The surface that the binder covered on the integrase catalytic domain of the Walleye dermal sarcoma virus Gag-Pol polyprotein was mostly helical, with aromatic and aliphatic side chains lying among charged ones. The binder was a 65-residue miniprotein of three helices.

Target sequence: LPSRPFAHLQIDFVQMCVKKPMYALVIIDVFSKWPEIIPCNKEDAKTVCDILMKDIIPRWGLPDQIDSDQGTHFTAKISQELTHSIGVAWKLHCPGHPRSSGIVERTNRTLKSKIIKAQEQLQLSKWTEVLPYVLLEMRATPKKHGLSPHEIVMGRP

Starting binder sequence: SRREELRRDARSATERLIASDGAEESYEDIKAARKIAEKLGNTEFALYLDFMMQFALERIKRENQ

Here is the predicted structure of the unmutated complex.
């Protein structure tokens, strides 16, 4: 079990469309199920590293573990890129064969479905236009424990 | 009441978003989400976002004094 929010992240790339930006990097905090969705054009380790350095680490700190279903080679490259970019020794555990929980998989599926449905209903040319709505709704929605990702990340008052 | 609960939750959510992104960027993101919620007919979430917009705007006004 993760020791704190954002200590254990699961990442996936999802192809969203054939026009740029073609992909989303989906990052889920395993502890809280808090989602981050970042548009991107490449599915490589450098893209993951750049996004983590820009959008995740400054807000939430250094994670202890990152899961990806793309295998050991990919996670090793992520670790190498992060270590190089940070320039300080940091022990990141990147298992090559993580077991995905059903909740994380359902969260990813829910995010993609919500984005596509809203884009189609509103006839939007860019899928990224719905991201503020989808992210805010997902973060505010209670999960199976009765708590939303927002409530878990922010703590209980 | 449900309205009071939504308002309280929206304040907390807005303060955290502002801590992460700043008040002005947060306001624009909430505003964009509010437009989409309204167009999709998600009226309760649109009300929640209305509260969030109010709190973000209050923060912007304080910061500009």
């Amino acid at each position: 079990l993760p020791s704190r929010p954002f200590a254990h992240l699961q990442i996936d790339f999802v192809q969203m469309c054939v026009k740029k930006p073609m992909y989303a990097l989906v990052i889920i905090d395993v502890f809280s199920k808090w989602p981050e969705i970042i548009p991107c054009n490449k599915e490589d380790a450098k893209t993951v590293c750049d996004i983590l350095m820009k959008d995740i680490i400054p807000r939430w700190g250094l994670p202890d573990q990152i899961d990806s279903d793309q295998g050991t080679h990919f996670t090793a490259k992520i670790s190498q890129e992060l270590t190089h970019s940070i320039g300080v020794a940091w022990k990141l555990h990147c298992p090559g064969h993580p077991r995905s929980s059903g909740i994380v998989e359902r969260t990813n599926r829910t995010l993609k479905s919500k984005i596509i449905k809203a884009q189609e209903q509103l006839q939007l040319s860019k899928w990224t236009e719905v991201l503020p709505y989808v992210l805010l709704e997902m973060r505010a929605t209670p999960k199976k424990h009765g708590l939303s990702p927002h409530e878990i990340v922010m703590g209980r008052p | 009441s449900r309205r009071e609960e939504l308002r309280r939750d929206a304040r907390s959510a807005t303060e955290r978003l502002i801590a992460s992104d700043g008040a002005e960027e947060s306001y624009e993101d909430i505003k964009a989400a509010r437009k989409i919620a309204e167009k999709l007919g998600n009226t309760e979430f649109a009300l929640y976002l209305d509260f969030m917009m109010q709190f973000a705007l209050e923060r912007i006004k304080r910061e500009n004094q």

All structures and binding outcomes described here were estimated by computation, and none was measured. Each variant was made from the running best, initially the starting design, and compared with it. Mutated positions always belong to the binder.

The first variant combined S to N at position 12 with L to K at position 40. The serine in helix 1 only grazed target H150, while the leucine in helix 2 nestled among target A118, Q121, L122 and Y133. Computed binding went down sharply, and the variant could not be placed reliably on the target. A charge in the leucine's largely nonpolar niche was the likelier cause.

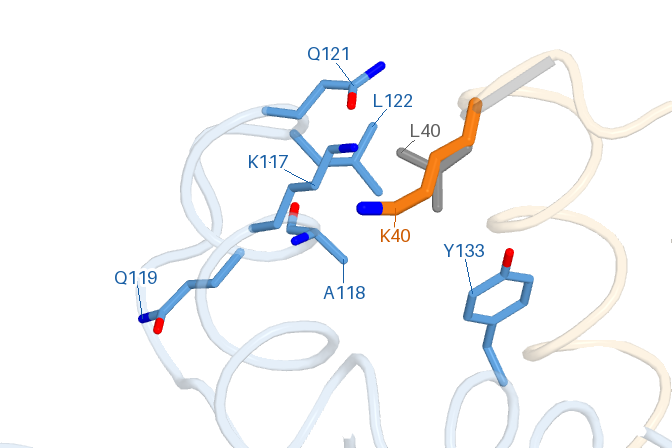
L to K at position 40, overlaid on the earlier pose near target A118, Q121, L122 and Y133, with the old side chain gray, the new one orange and target residues blue. Here and below, any dashes link polar atoms that lie close in one sampled model; the discussion ignores those that don't recur across predictions.

Next came K to Y at position 39 and Y to W at position 48, where the original side chains rested against target L122 and A140, respectively. Predicted binding was greatly reduced, leaving no dependable model of the complex. Either larger ring may have been hard to accommodate.

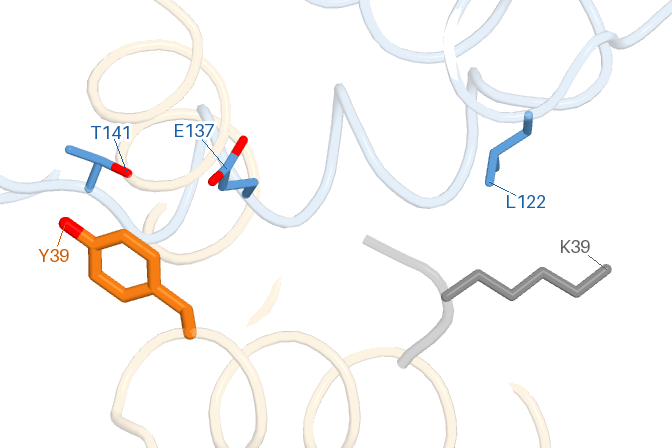
K to Y at position 39, overlaid on the earlier pose near target L122, E137 and T141.

A to K at position 33 was paired with F to A at position 45. The alanine sat against target P132 and Y133, and the phenylalanine in helix 3 against target Y133, L136 and E137. The pair was predicted to diminish binding, and the binder's placement became uncertain. Losing the ring probably left a gap, while lysine may have crowded a spot that suited a methyl group.

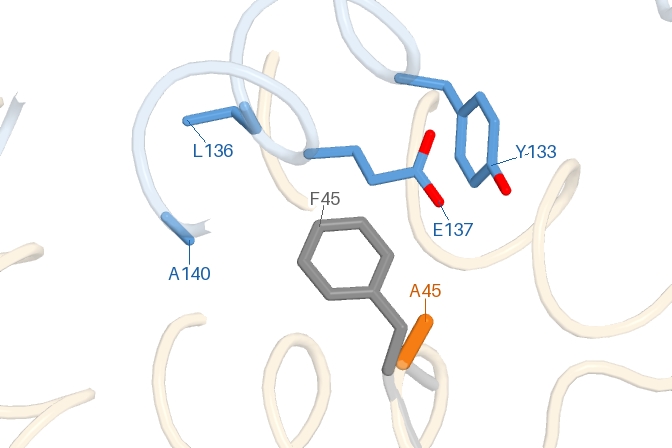
F to A at position 45, overlaid on the earlier pose near target Y133, L136, E137 and A140.

Neighboring alanines were then replaced: A to S at position 32 and A to E at position 33. Both had touched target P132, and the latter also Y133. Computed binding fell steeply, with no trustworthy arrangement of the chains. Polar groups pressed against these rings would probably shed water without gaining hydrogen bonds in return.

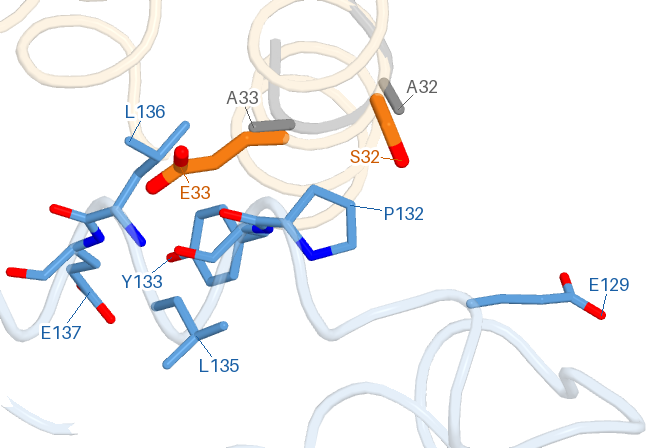
A to S at position 32 and A to E at position 33, overlaid on the earlier pose near target P132 and Y133.

Another variant carried K to H at position 39, beside target L122, and F to D at position 45, where the ring met target Y133, L136 and E137. Predicted binding was much reduced, and no convincing complex emerged. Aspartate plausibly did double harm, removing nonpolar surface and bringing a negative charge near target E137, though histidine may have contributed.

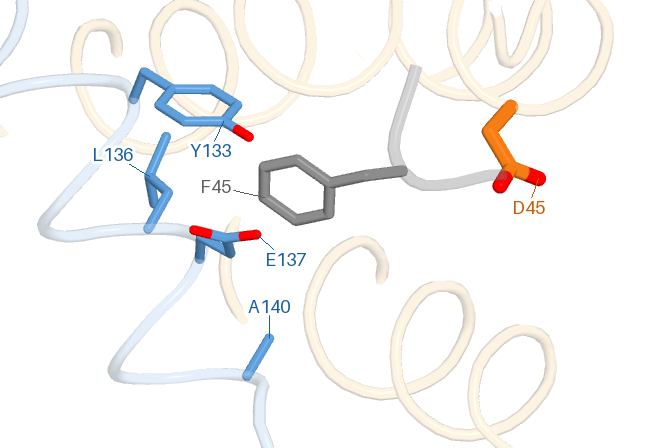
F to D at position 45, overlaid on the earlier pose near target Y133, L136 and E137.

D to S at position 21 and L to E at position 40 replaced an aspartate that formed a salt bridge with target R59 and the leucine beside target L122 and Y133. Together they were predicted to diminish binding greatly, and the binding mode was unresolved. The missing salt bridge could have mattered, but variants with either charge at position 40 had now fared badly, suggesting a need for a hydrophobic residue.

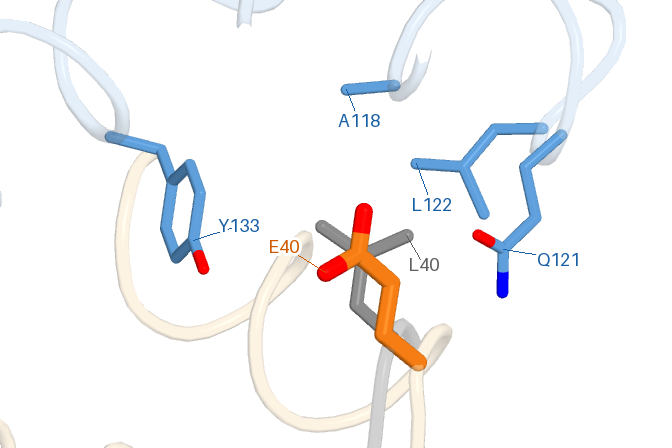
L to E at position 40, overlaid on the earlier pose near target A118, Q121, L122 and Y133.

In helix 1, A to L at position 13 accompanied S to L at position 20. The alanine lay against target H150 and shared a backbone hydrogen bond with it, while the serine hydrogen-bonded to target R59. Computed binding went up, and this became the running best.

Neither leucine held a consistent target contact, but the binder shifted. Binder R16 traded its contact with target M154 for a salt bridge to target E151, binder E24 settled against target W60 and M154, and binder D9 moved away from the like charge of target E151. The benefit therefore seemed indirect, arising from the new seating.

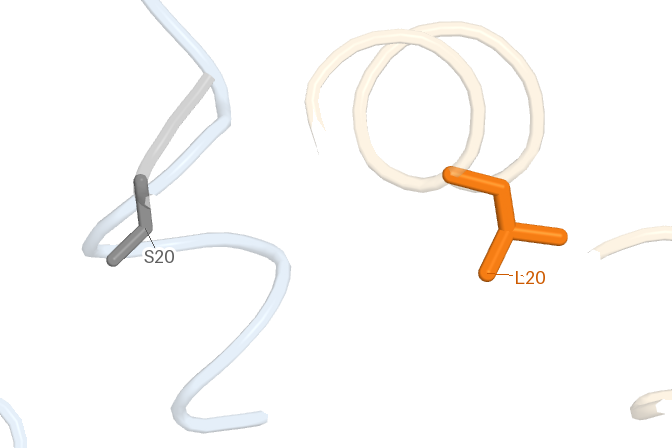
S to L at position 20, with the old binder overlaid on the new pose and no target residue near enough to be drawn.

On this background, E to N at position 24 was tried with F to D at position 45. The glutamate had leaned on target W60 and M154, and the phenylalanine on target Y133, L136 and E137. Predicted binding dropped heavily, with no reliable docking. Every variant lacking the phenylalanine had lost ground, implicating that ring, although it was never changed alone.

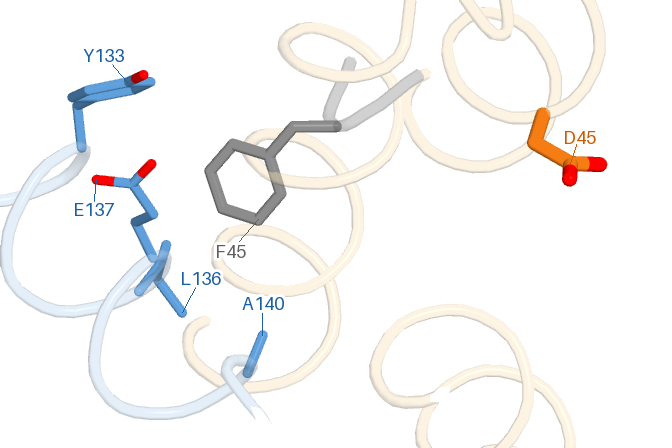
F to D at position 45, overlaid on the earlier pose near target Y133, L136 and E137.

A to V at position 33 and K to I at position 39 put branched side chains where alanine had met target P132 and Y133 and lysine had met target L122. Computed binding went far down, and the complex was poorly defined. Since even nonpolar valine appeared in a losing pair, position 33 may have been limited by space. Both new residues also favor helices less than those they replaced.

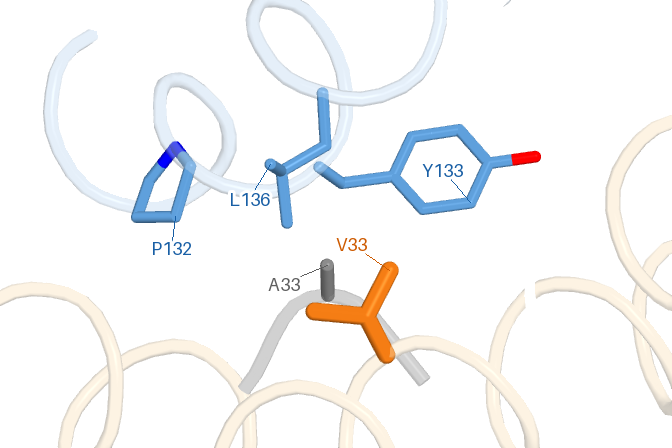
A to V at position 33, with target P132, Y133 and L136.

Helix 2 then received E to P at position 24 and I to P at position 36. The glutamate had contacted target W60 and M154, and the isoleucine target L122, V130 and Y133. A large loss of binding was predicted, without a credible placement. Proline cannot donate a backbone hydrogen bond, so it probably distorted the helix, particularly at the more central position 36.

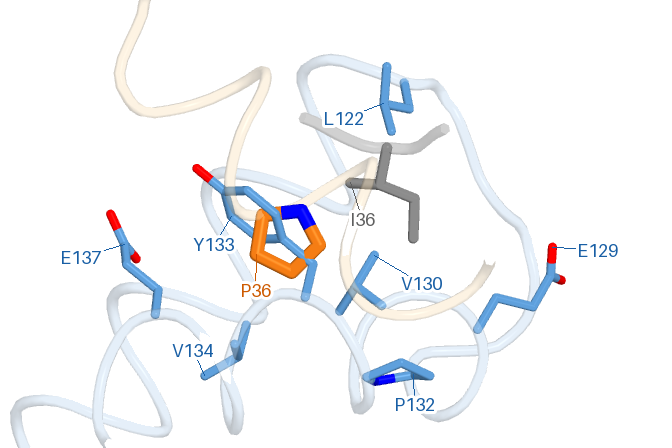
I to P at position 36, overlaid on the earlier pose near target L122, V130 and Y133.

E to D at position 24 shortened the side chain lying on target W60 and M154, while T to D at position 43 changed a helix 3 residue with no lasting target contact. Predicted binding was improved, and both mutations entered the running best. Binder D24 kept M154, left W60 and gained a backbone hydrogen bond with target R59, while binder E25 reached target W34. Those contacts may explain the gain, although D43, still clear of the target, could have helped by stabilizing the start of its helix.

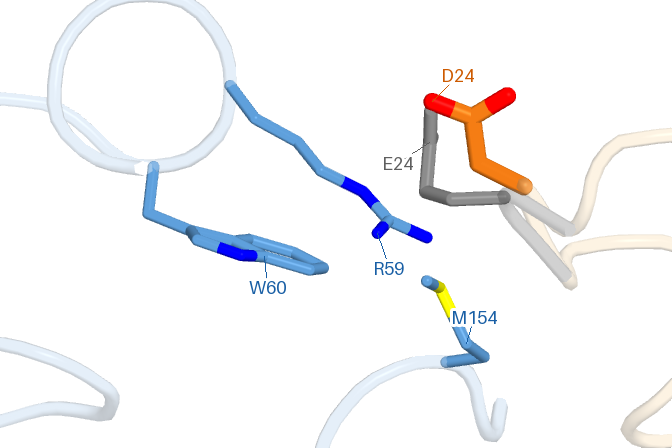
E to D at position 24, with target R59, W60 and M154.

S to E at position 12, which lacked a regular target partner, was combined with I to V at position 36, which touched target L122, V130 and Y133. Computed binding went down. Valine retained V130 and Y133 but no longer reached L122, binder M52 lost target H150, and the new glutamate found no partner. Thinner packing or the added charge could have been responsible.

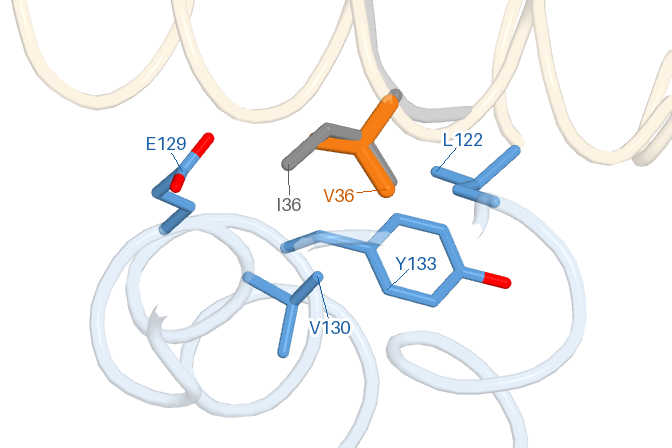
I to V at position 36, with target L122, V130 and Y133.

K to E at position 39 reversed the charge beside target L122, and L to M at position 49 altered a helix 3 contact with target L136. Predicted binding was strongly reduced, and the binder had no well-defined seat. Glutamate offers less hydrocarbon than lysine for covering a leucine, though the more flexible methionine might also have been costly.

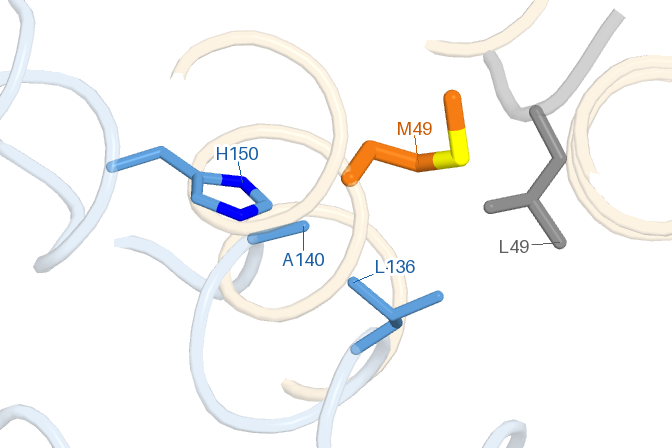
L to M at position 49, overlaid on the earlier pose near target L136, A140 and H150.

I to V at position 36, the site facing target L122, V130 and Y133, returned alongside R to Q at position 59, a binder arginine in helix 3 with no persistent target contact. This pair was predicted to boost binding greatly and became the running best.

Valine again kept only V130 and Y133, and glutamine stayed off the target. The binder shifted, however, bringing its L13, R16 and L17 onto target W34. Binder D24 gave up its hydrogen bond with target R59, and binder E25 left target W34 and L136. Covering the tryptophan with helix 1 plausibly outweighed those losses. Valine had also appeared in a losing variant, so it could not take the credit alone, and the local contacts did not explain the shift.

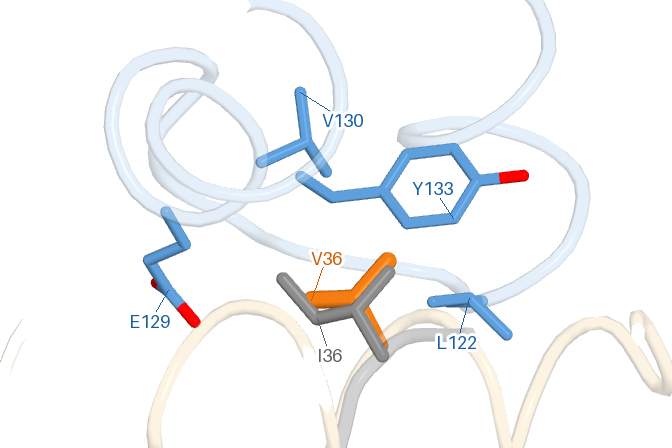
I to V at position 36, with target L122, E129, V130 and Y133.

L to I at position 17 and D to N at position 29 followed. The leucine lay on target W34 and L136, whereas the aspartate just brushed target P132 and L136. Predicted binding was essentially unchanged, and the running best stood. Both replacements kept the same contacts, suggesting that position 17 accepted either aliphatic shape and that the charge at position 29 mattered little.

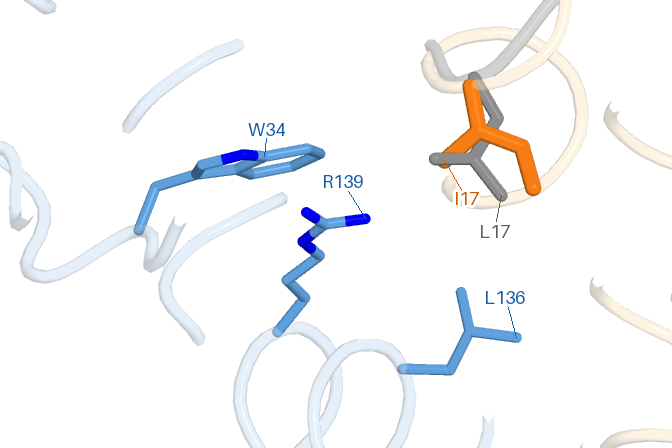
L to I at position 17, with target W34, L136 and R139.

R to A at position 16 trimmed a side chain spanning target W34, V153 and M154, while K to M at position 39 changed the partner of target L122. Computed binding held about level, and neither mutation was kept. Alanine touched only M154, and methionine preserved the L122 contact. Unless the effects cancelled, the arginine was dispensable, and position 39 may have needed a long, unbranched chain more than a positive charge.

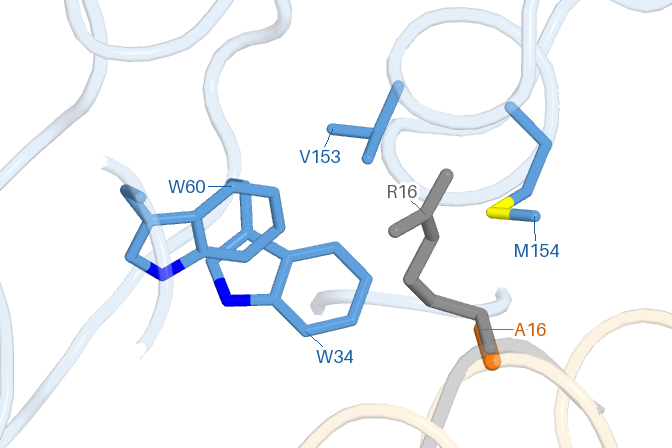
R to A at position 16, with target W34, V153 and M154.

L to V at position 20 came with D to E at position 29. The leucine by now rested on target W34, R59 and W60, while the aspartate only skimmed target P132 and L136. Predicted binding was reduced. Glutamate gained a salt bridge with target R139, but valine lost W34. The missing tryptophan contact probably cost more than the ion pair returned.

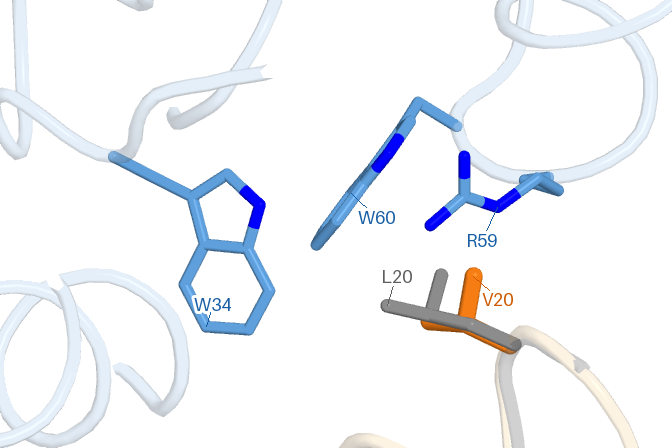
L to V at position 20, with target W34, R59 and W60.

D to Y at position 29, on the fringe of target P132 and L136, was joined by V to I at position 36, which lay against target V130 and Y133. Computed binding scarcely moved, so the running best remained. Tyrosine made fuller contact with P132 and L136, and isoleucine exchanged V130 for L122. The added bulk was apparently tolerated without benefit, further suggesting that valine itself was not essential.

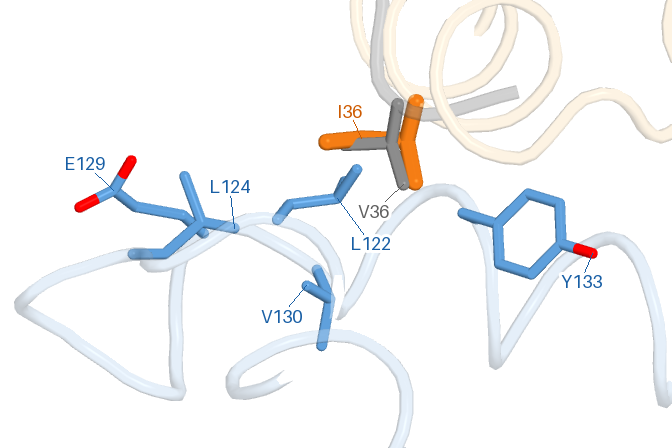
V to I at position 36, with target L122, V130 and Y133.

The best design overall carried A to L at position 13, S to L at position 20, E to D at position 24, I to V at position 36, T to D at position 43 and R to Q at position 59. Its predicted binding was far better than that of the start, and its interface was modelled with confidence.

Final binder sequence: SRREELRRDARSLTERLIALDGADESYEDIKAARKVAEKLGNDEFALYLDFMMQFALEQIKRENQ

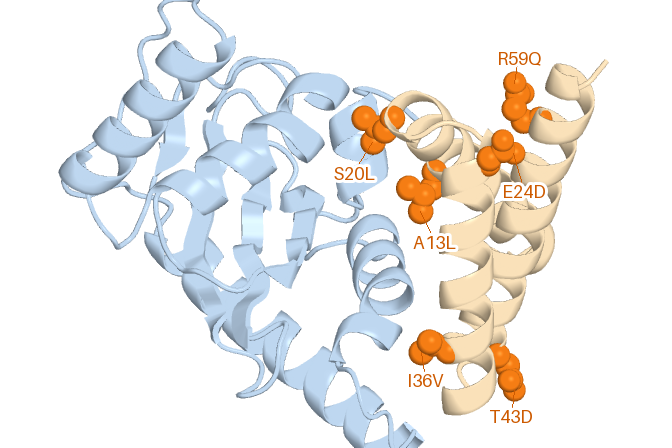
The whole final complex, with the target pale blue, the binder pale orange and side chains that differ from the start as orange spheres.

The predictions favored a binder that covered two hydrophobic regions, although paired mutations left each position's role an inference. Around target W34, they favored leucines at binder positions 13 and 20 and leucine or isoleucine at 17, with binder D21 pairing with target R59 nearby. Around target Y133, P132 and L122, they favored alanines at binder positions 32 and 33, valine or isoleucine at 36, lysine or methionine at 39, leucine at 40 and phenylalanine at 45. Binder positions 16 and 29 appeared more permissive. The predictions argued against charge at 40, loss of the ring at 45, larger or polar residues facing target P132 from 32 and 33, proline within helix 2, and shortening position 20 until it no longer reached target W34.